Interviewer: A phenylalanine in one of the target's loops lies right against the second helix of our 86-residue minibinder. The target is the delta subunit of fungal mitochondrial ATP synthase: MFRQSFRAITKEVTQVNVPAITGDMGILANHVPVVEQLKPGVVEILEGTSSSKFFISGGFVSVLPDSTIAITTVEAFPLSDFEPATVKNLLTEAKKNATSSDEKVAAEASIEVEVLEALTTALH

The binder starts as: DSHGKFKFELDSEGFFLFLEESGDPYVALKDFYKFLYVLKAKSPKKSDLFKNYIKKLREIEENAKSPEEFIERLKELLEELFKEIQ

Predicted structure:
């Protein structure tokens, strides 16, 4: 799926909403050229009256001088891949581990909390 | 024009190439953890698989001798992960 299913998909869109590390960002065709790093969250693609949403773990967005919007990420996940009850249970455990006296366990768990909070928001 | 073009690129090498140009291996490491945690949320029954990759990430963090070696080892580990989850 990942490497053998790499897809270059070109669509005519009105707006792309991305979870930039600086905050949620709406990108229109006439946006100035930019590269932004992305955090865990939802990419939303607006095609006139319809929209598509995908969850990503990170990556970057590039707005090119010809107004092409390119998102590079390891994988884009449909939200149906995630069960809300599972995410809730994992988040409870990750929050507990984030208070660990083991510095490495706490640091790793804090990253997991960031991901699971973004997933929780996306699934609401 | 008034219409943007949207392109999804699912390319792990392109992702790490961007991070190499920034020169921040901690960004690359955190992004690998974030990806693993999304996979864990999708497939929680594969707990042993993700524990193995966490161990390998810790080893790379502890043993890499340069930012360049660090990024190269992360790329190799990501490719290994992709083969295992196909």
């Amino acid at each position: 799926m990942f490497r053998q299913s790499f897809r270059a998909i070109t669509k005519e869109v009105t707006q792309v909403n991305v979870p930039a590390i600086t905050g949620d960002m709406g990108i229109l065709a006439n946006h100035v050229p930019v590269v932004e790093q992305l955090k865990p969250g939802v990419v939303e693609i607006l095609e006139g009256t319809s929209s598509s949403k995908f969850f990503i773990s990170g990556g970057f967005v590039s707005v090119l001088p010809d107004s092409t919007i390119a998102i590079t990420t390891v994988e884009a996940f449909p939200l149906s891949d995630f069960e809300p009850a599972t995410v809730k249970n994992l988040l409870t455990e990750a929050k507990k581990n984030a208070t660990s006296s083991d510095e490495k366990v706490a640091a790793e768990a804090s990253i997991e909390v960031e991901v699971l909070e973004a997933l929780t928001t996306a699934l609401h | 024009d008034s219409h943007g073009k949207f392109k999804f690129e699912l390319d792990s090498e392109g992702f790490f190439l961007f991070l190499e140009e920034s020169g921040d291996p901690y960004v690359a490491l955190k992004d690998f953890y974030k990806f693993l945690y999304v996979l864990k949320a999708k497939s929680p029954k594969k707990s042993d698989l993700f524990k193995n990759y966490i161990k390998k990430l810790r080893e790379i963090e502890e043993n890499a001798k340069s930012p360049e070696e660090f990024i190269e080892r992360l790329k190799e580990l990501l490719e290994e992960l992709f083969k295992e989850i196909q």

How do they meet?

Designer: That residue is target Phe77. The binder's second helix runs past it and along the target helix bearing Ile111 and Val115, while the binder's strand pairs with target Ile69, Ile71 and Thr73. The structures and each mutation's effects come from computation, not measurement.

Interviewer: What does F8R+F35Y do to the starting binder?

Designer: Predicted binding is essentially unchanged. In the binder's strand, Arg8 trades phenylalanine's contacts with target Ile45 and Ile71 for Phe54 and Ala76. In the second helix, Tyr35 stays against target Phe77 and hydrogen bonds to Glu75.

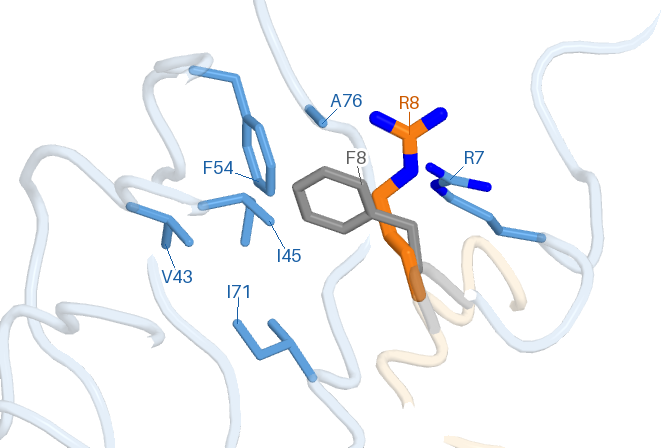
F8R near target Ile45, Phe54 and Ile71, with the old side chain gray, the new orange and target residues blue. Dashes in these pictures mark polar contacts in a single prediction; the discussion ignores those that don't recur across predictions.

Interviewer: And K5R+K34R+V38S+F82I?

Designer: Predicted affinity holds about level. Arg34 preserves the salt bridge to target Glu114, and Arg5 adds a backbone bond to target Ile69. The small Ser38 loses target Phe55, Ser57 and Phe82, so gains and losses may cancel.

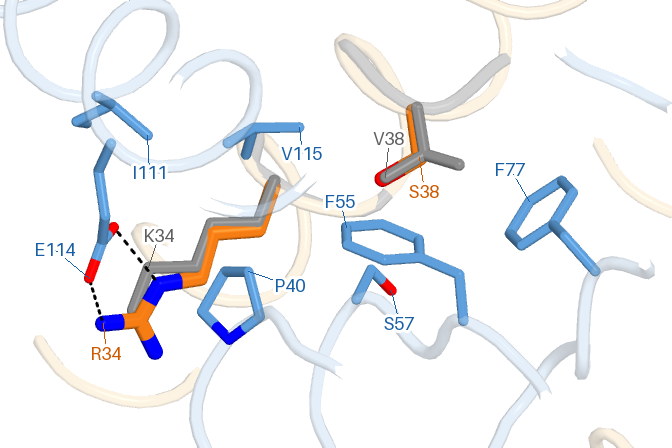
K34R and V38S near target Phe55, Phe77 and Glu114.

Interviewer: What about F8Y+E79Q?

Designer: There is no clear predicted gain or loss. Tyr8 keeps target Ile45 and exchanges Ile71 for Lys11. Position 79, in the binder's fourth helix, makes no lasting contact either way.

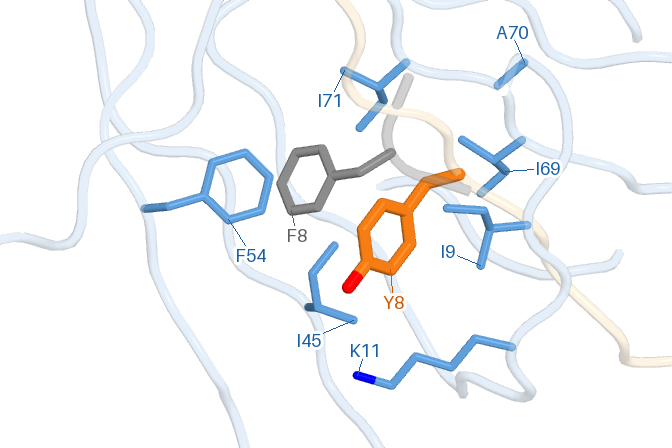
F8Y near target Lys11, Ile45 and Ile71.

Interviewer: L10N+D31E+K42R+F82Q?

Designer: Predicted binding stays much the same. Asn10 gives up leucine's contact with target Phe6 but hydrogen bonds to Glu75. Arg42 retains the salt bridge to target Asp81, while Glu31 and Gln82 only graze the surface.

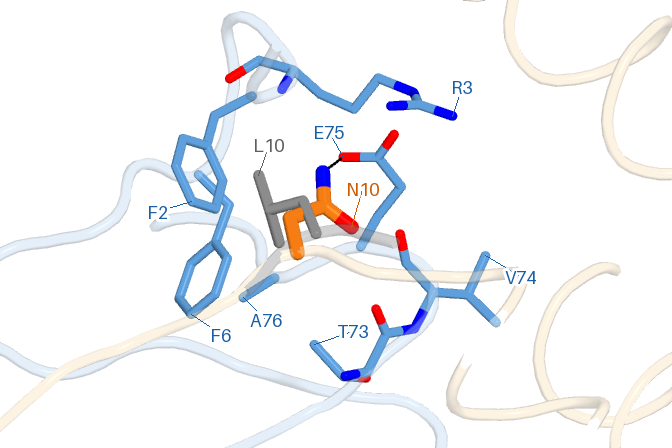
L10N near target Phe6 and Glu75.

Interviewer: How does R58V+E79Q fare?

Designer: Predicted affinity hardly moves. Valine in the binder's third helix gives up arginine's salt bridge to target Glu108, suggesting that this charge pair is dispensable.

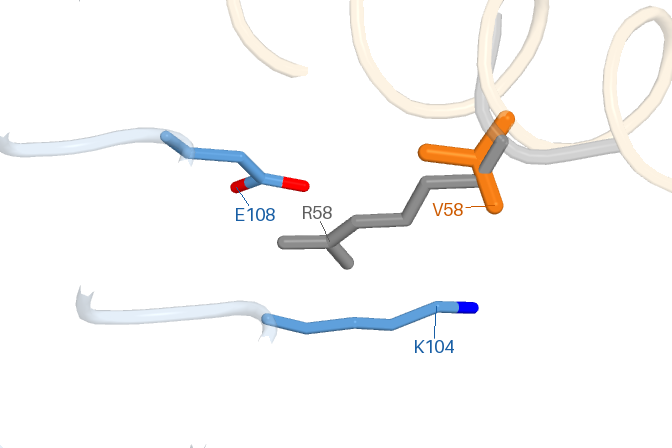
R58V near target Lys104 and Glu108.

Interviewer: And K5R+L10W+F35Y+F82N?

Designer: Again, predicted binding is about unchanged. The large Trp10 leaves target Phe6 to lie along Thr73 through Ala76. Tyr35 bonds to target Glu75, while Asn82 loses hold of the target.

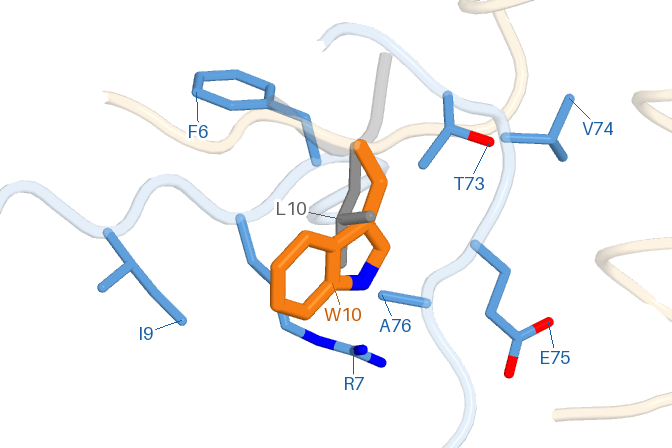
L10W near target Phe6, Thr73, Val74, Glu75 and Ala76.

Interviewer: What happens with K7A+Y37F?

Designer: The predicted effect is neutral. Ala7 still pairs with the target strand, since that uses its backbone. Phe37 loses the hydrogen bond to target Glu108's backbone but stays against Ile111, Glu112 and Val115, so the ring probably matters more than the hydroxyl.

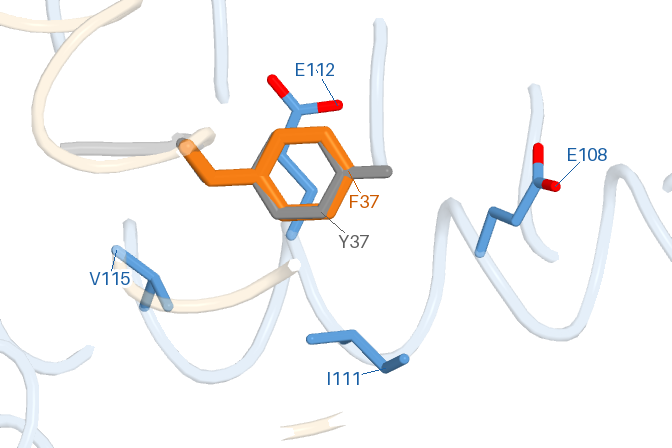
Y37F near target Glu108, Ile111, Glu112 and Val115.

Interviewer: D11N+I85Y?

Designer: Predicted affinity remains similar. Asn11 keeps the backbone bond to target Thr73 but loses Phe6, and Tyr85 touches target Phe2 as isoleucine does. None of the mutations so far is kept.

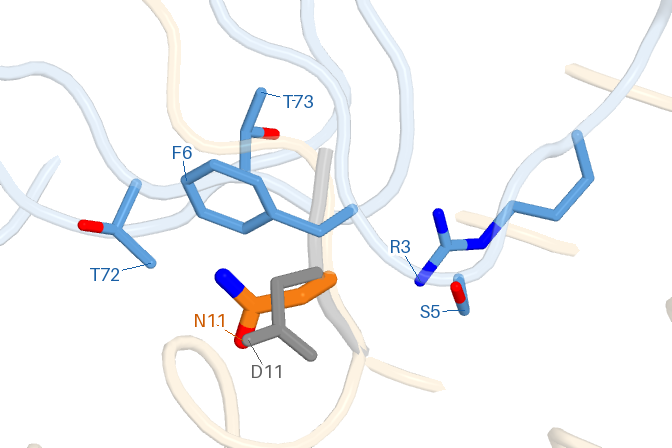
D11N near target Phe6 and Thr73.

Interviewer: What about G4R+D11G+D31L+K34Q?

Designer: Predicted affinity rises, and this variant becomes the working design. Where aspartate only brushes the target, Leu31 rests on target Gly58 and Phe60. Gly11 bonds to the backbones of both target Ile71 and Thr73, and binder residues 10 and 12 gain backbone bonds to target Ala8 and Phe6. Arg4 meets target Ala29, while Gln34 gives up the Glu114 salt bridge. Added nonpolar contact and fuller strand pairing are plausible causes, but no single mutation can take the credit.

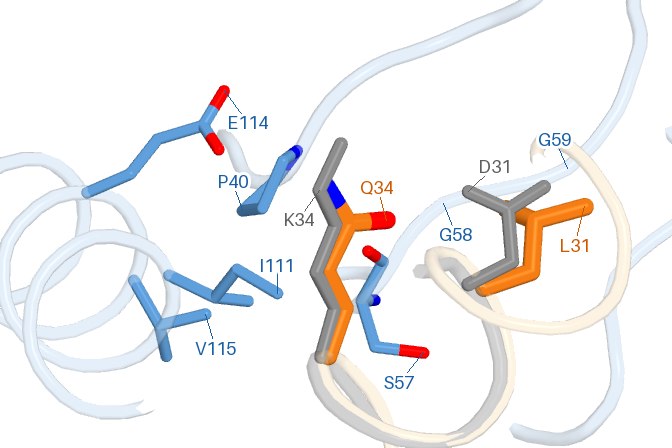
K34Q and D31L near target Pro40, Ser57, Gly58 and Glu114.

Interviewer: On that background, S2T+H3L+F35Y+L39M?

Designer: Predicted binding is about the same, though the pose shifts. Tyr35 bonds to target Glu75, and Met39 keeps target Phe77. Binder Phe6 loses its backbone bond to target Val13 as binder Arg4 acquires one.

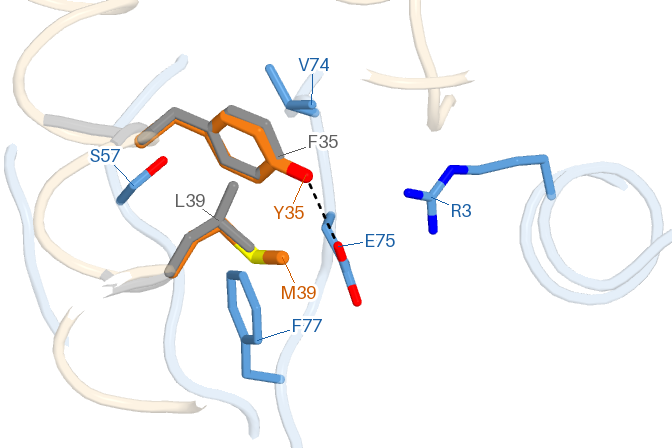
F35Y and L39M near target Glu75 and Phe77.

Interviewer: K7R+E9K+L31Q+V38A?

Designer: No real change is predicted. Arg7 and Lys9 keep their backbone pairing, despite the charge reversal at 9. Gln31 trades target Phe60 for a hydrogen bond to Gly59's backbone, so leucine does not look indispensable. Ala38 retains only target Phe77.

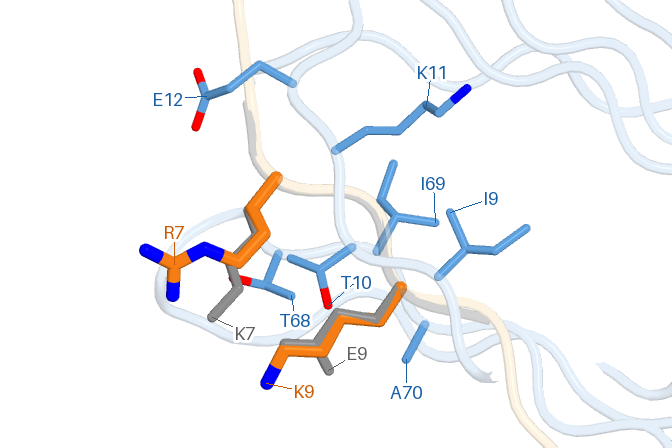
E9K and K7R near target Thr10, Thr68, Ile69 and Ala70.

Interviewer: And F6Q+F8Y+G11Y+A41K?

Designer: The predicted loss is large, and the binder has no reliable placement, so new contacts can't be read. In the working design, binder Phe6 and Phe8 cover target Val13, Val16 and Ile69, Gly11 pairs with the target strand, and Ala41 meets target Phe82. Lost nonpolar contact or crowding could be responsible. F8Y is tolerated in an earlier variant, which casts more suspicion on the others.

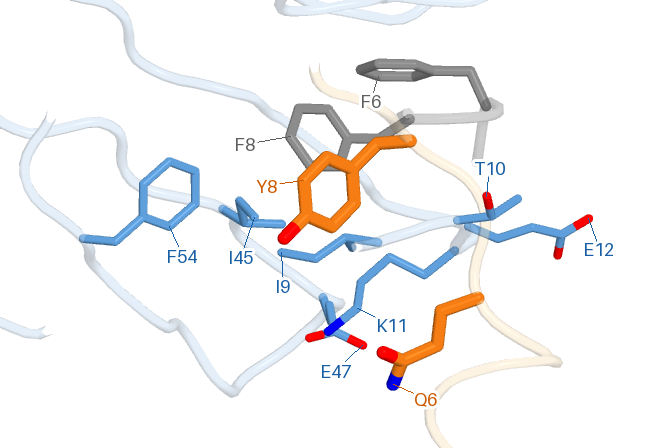
F6Q and F8Y overlaid on the working design's pose, near target Ile9, Lys11 and Ile45.

Interviewer: What does K5Y+G11S+F35Y+R58Q do?

Designer: Predicted affinity is roughly steady. Ser11 keeps both backbone bonds and touches target Phe6 and Ala8, so glycine seems not to be required. Tyr5 spreads over target Glu12 to Thr14, and Gln58 replaces the salt bridge to target Glu108 with a hydrogen bond.

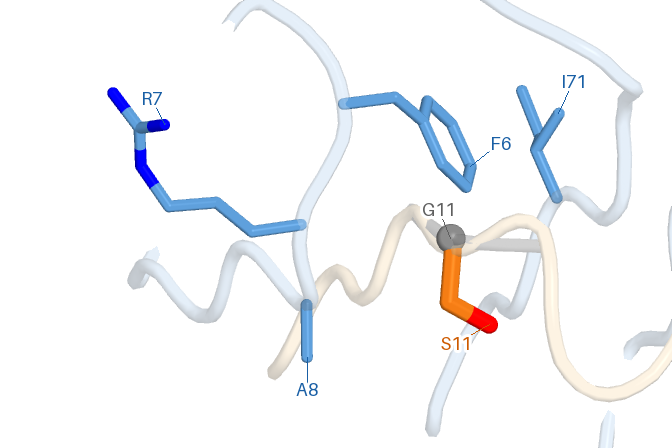
G11S near target Phe6, Ala8 and Ile71.

Interviewer: L10E+Q34K+V38A+F82V?

Designer: Predicted binding is little changed, with a shift in pose. Glu10 leaves the nonpolar contacts with target Phe54 and Ile71 for a salt bridge to Arg7. Lys34 restores the bridge to target Glu114, while Ala38 and Val82 cover less surface.

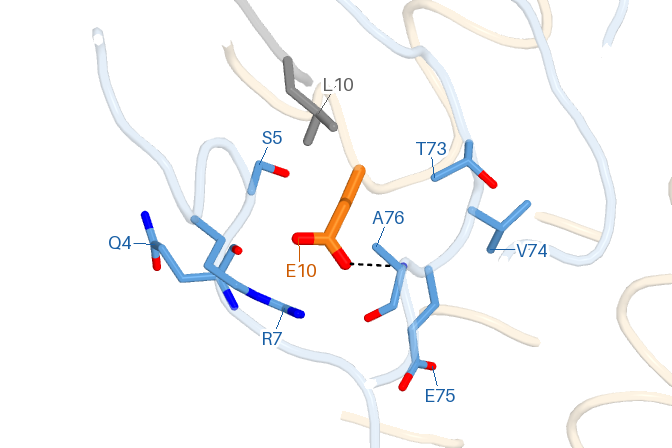
L10E near target Arg7, Glu75 and Ala76, with the old binder overlaid on the new pose.

Interviewer: How about L10F+K42R+D48E+F82R?

Designer: The variant comes out about even in predicted affinity. Phe10 reaches further, adding target Val43, Ile45 and Ile56. Arg42 keeps target Asp81 but sits near the like-charged target Arg3, which might offset the extra packing.

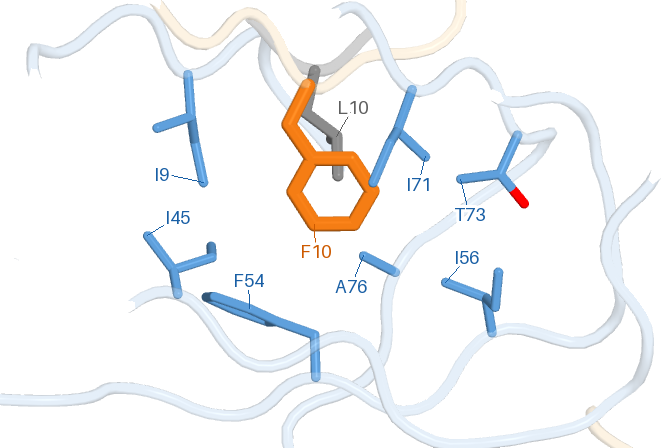
L10F near target Ile45, Phe54, Ile56 and Ile71.

Interviewer: And S22I+E80D?

Designer: This pair is predicted to stabilize the complex, and both mutations join the working design. In the binder's first helix, Ile22 reaches target Phe60, which serine does not steadily touch. Position 80 makes no lasting contact before or after. A branched hydrocarbon against an aromatic ring is the likelier explanation, though neither mutation appears alone and some strand contacts also rearrange.

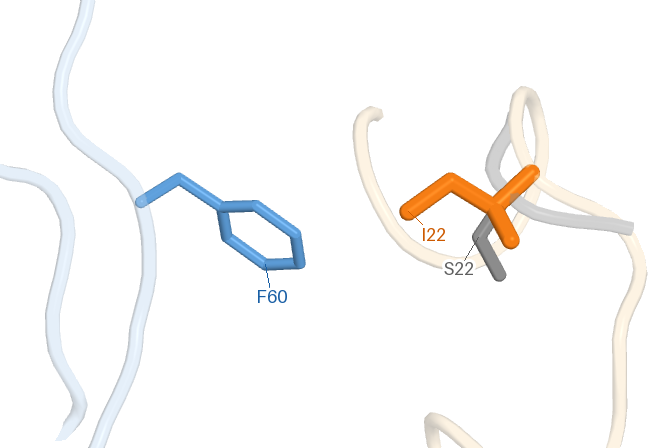
S22I beside target Phe60.

Interviewer: What about F6P+G11N+L31E+F82I?

Designer: Predicted affinity falls, so these are not kept. Pro6 retains the backbone bond to target Val13 but, of phenylalanine's broad packing, keeps only Ala29. Glu31 exchanges target Phe60 for hydrogen bonds to Gln37 and Gly59's backbone. Asn11 and Ile82 preserve their contacts. Since glutamine at 31 is tolerated, I suspect the missing ring at 6, though the new charge could contribute.

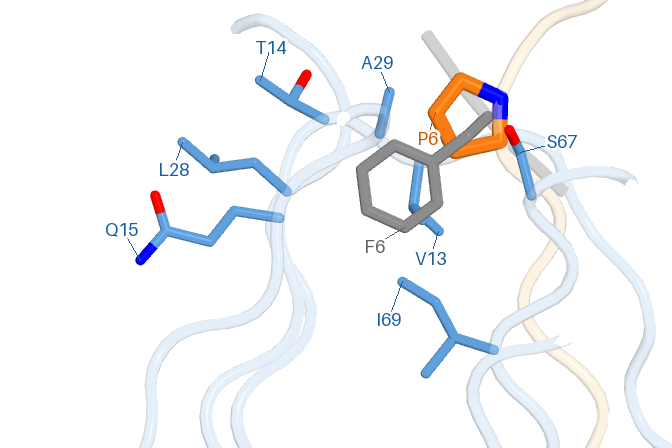
F6P near target Val13, Leu28, Ala29 and Ile69.

Interviewer: And S2E+F8R+E9I+S12A?

Designer: Predicted binding is reduced. Arg8 leaves target Val13, Val16, Ile45 and Ile71, Ile9 loses the backbone bonds to target Ile69 and Ile71, and Ala12 loses target Phe2 and Phe6. The strand seems to slip out of register. F8R is neutral alongside F35Y in the starting design, so its cost may depend on context.

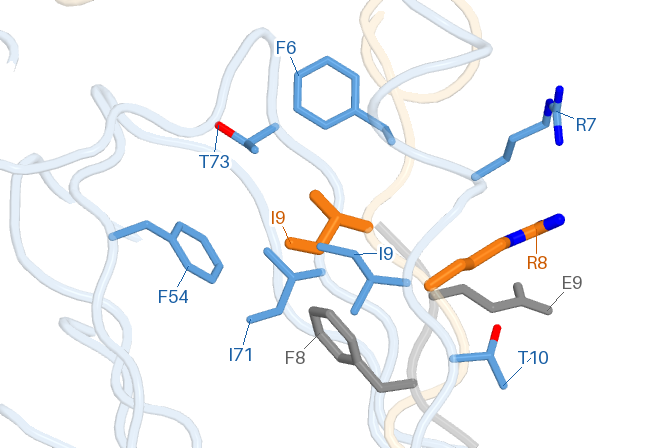
F8R and E9I near target Phe6, Ile9 and Ile71, with the old binder overlaid on the new pose.

Interviewer: Which design comes out best overall?

Designer: The one carrying G4R+D11G+S22I+D31L+K34Q+E80D, with a large predicted gain over the start and a confidently modelled interface: DSHRKFKFELGSEGFFLFLEEIGDPYVALKLFYQFLYVLKAKSPKKSDLFKNYIKKLREIEENAKSPEEFIERLKELLEDLFKEIQ

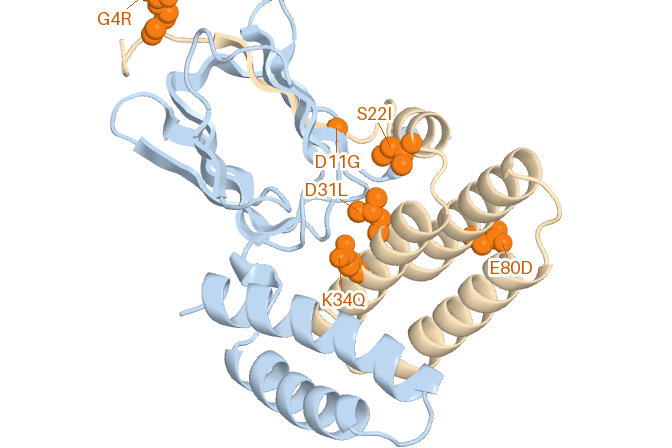
The whole final complex, with the target pale blue, the binder pale orange and side chains that differ from the start as orange spheres.

Interviewer: So what does this target want from a binder?

Designer: The predictions favor a strand paired with target Val13 and Ile69 through Thr73, with aromatic residues at binder positions 6 and 8 covering the nonpolar surface there and a small residue such as glycine or serine at 11. They also favor nonpolar side chains around target Phe60, supplied by binder Phe15, Phe18, Leu19, Ile22 and Leu31. Both improved variants add a contact with that ring.

The second helix carries the rest of the main interface, with a ring at 35 by target Phe77, another at 37 on target Ile111 and Val115, and a positive charge at 42 beside target Asp81. Binder positions 10, 38 and 82 accept varied side chains, and the salt bridges from 34 and 58 appear optional.

The predictions argue against combinations that remove the ring at 6 or disturb the strand's register. Bulk at 11 and lysine at 41 are also suspect, though they appear only together with other mutations.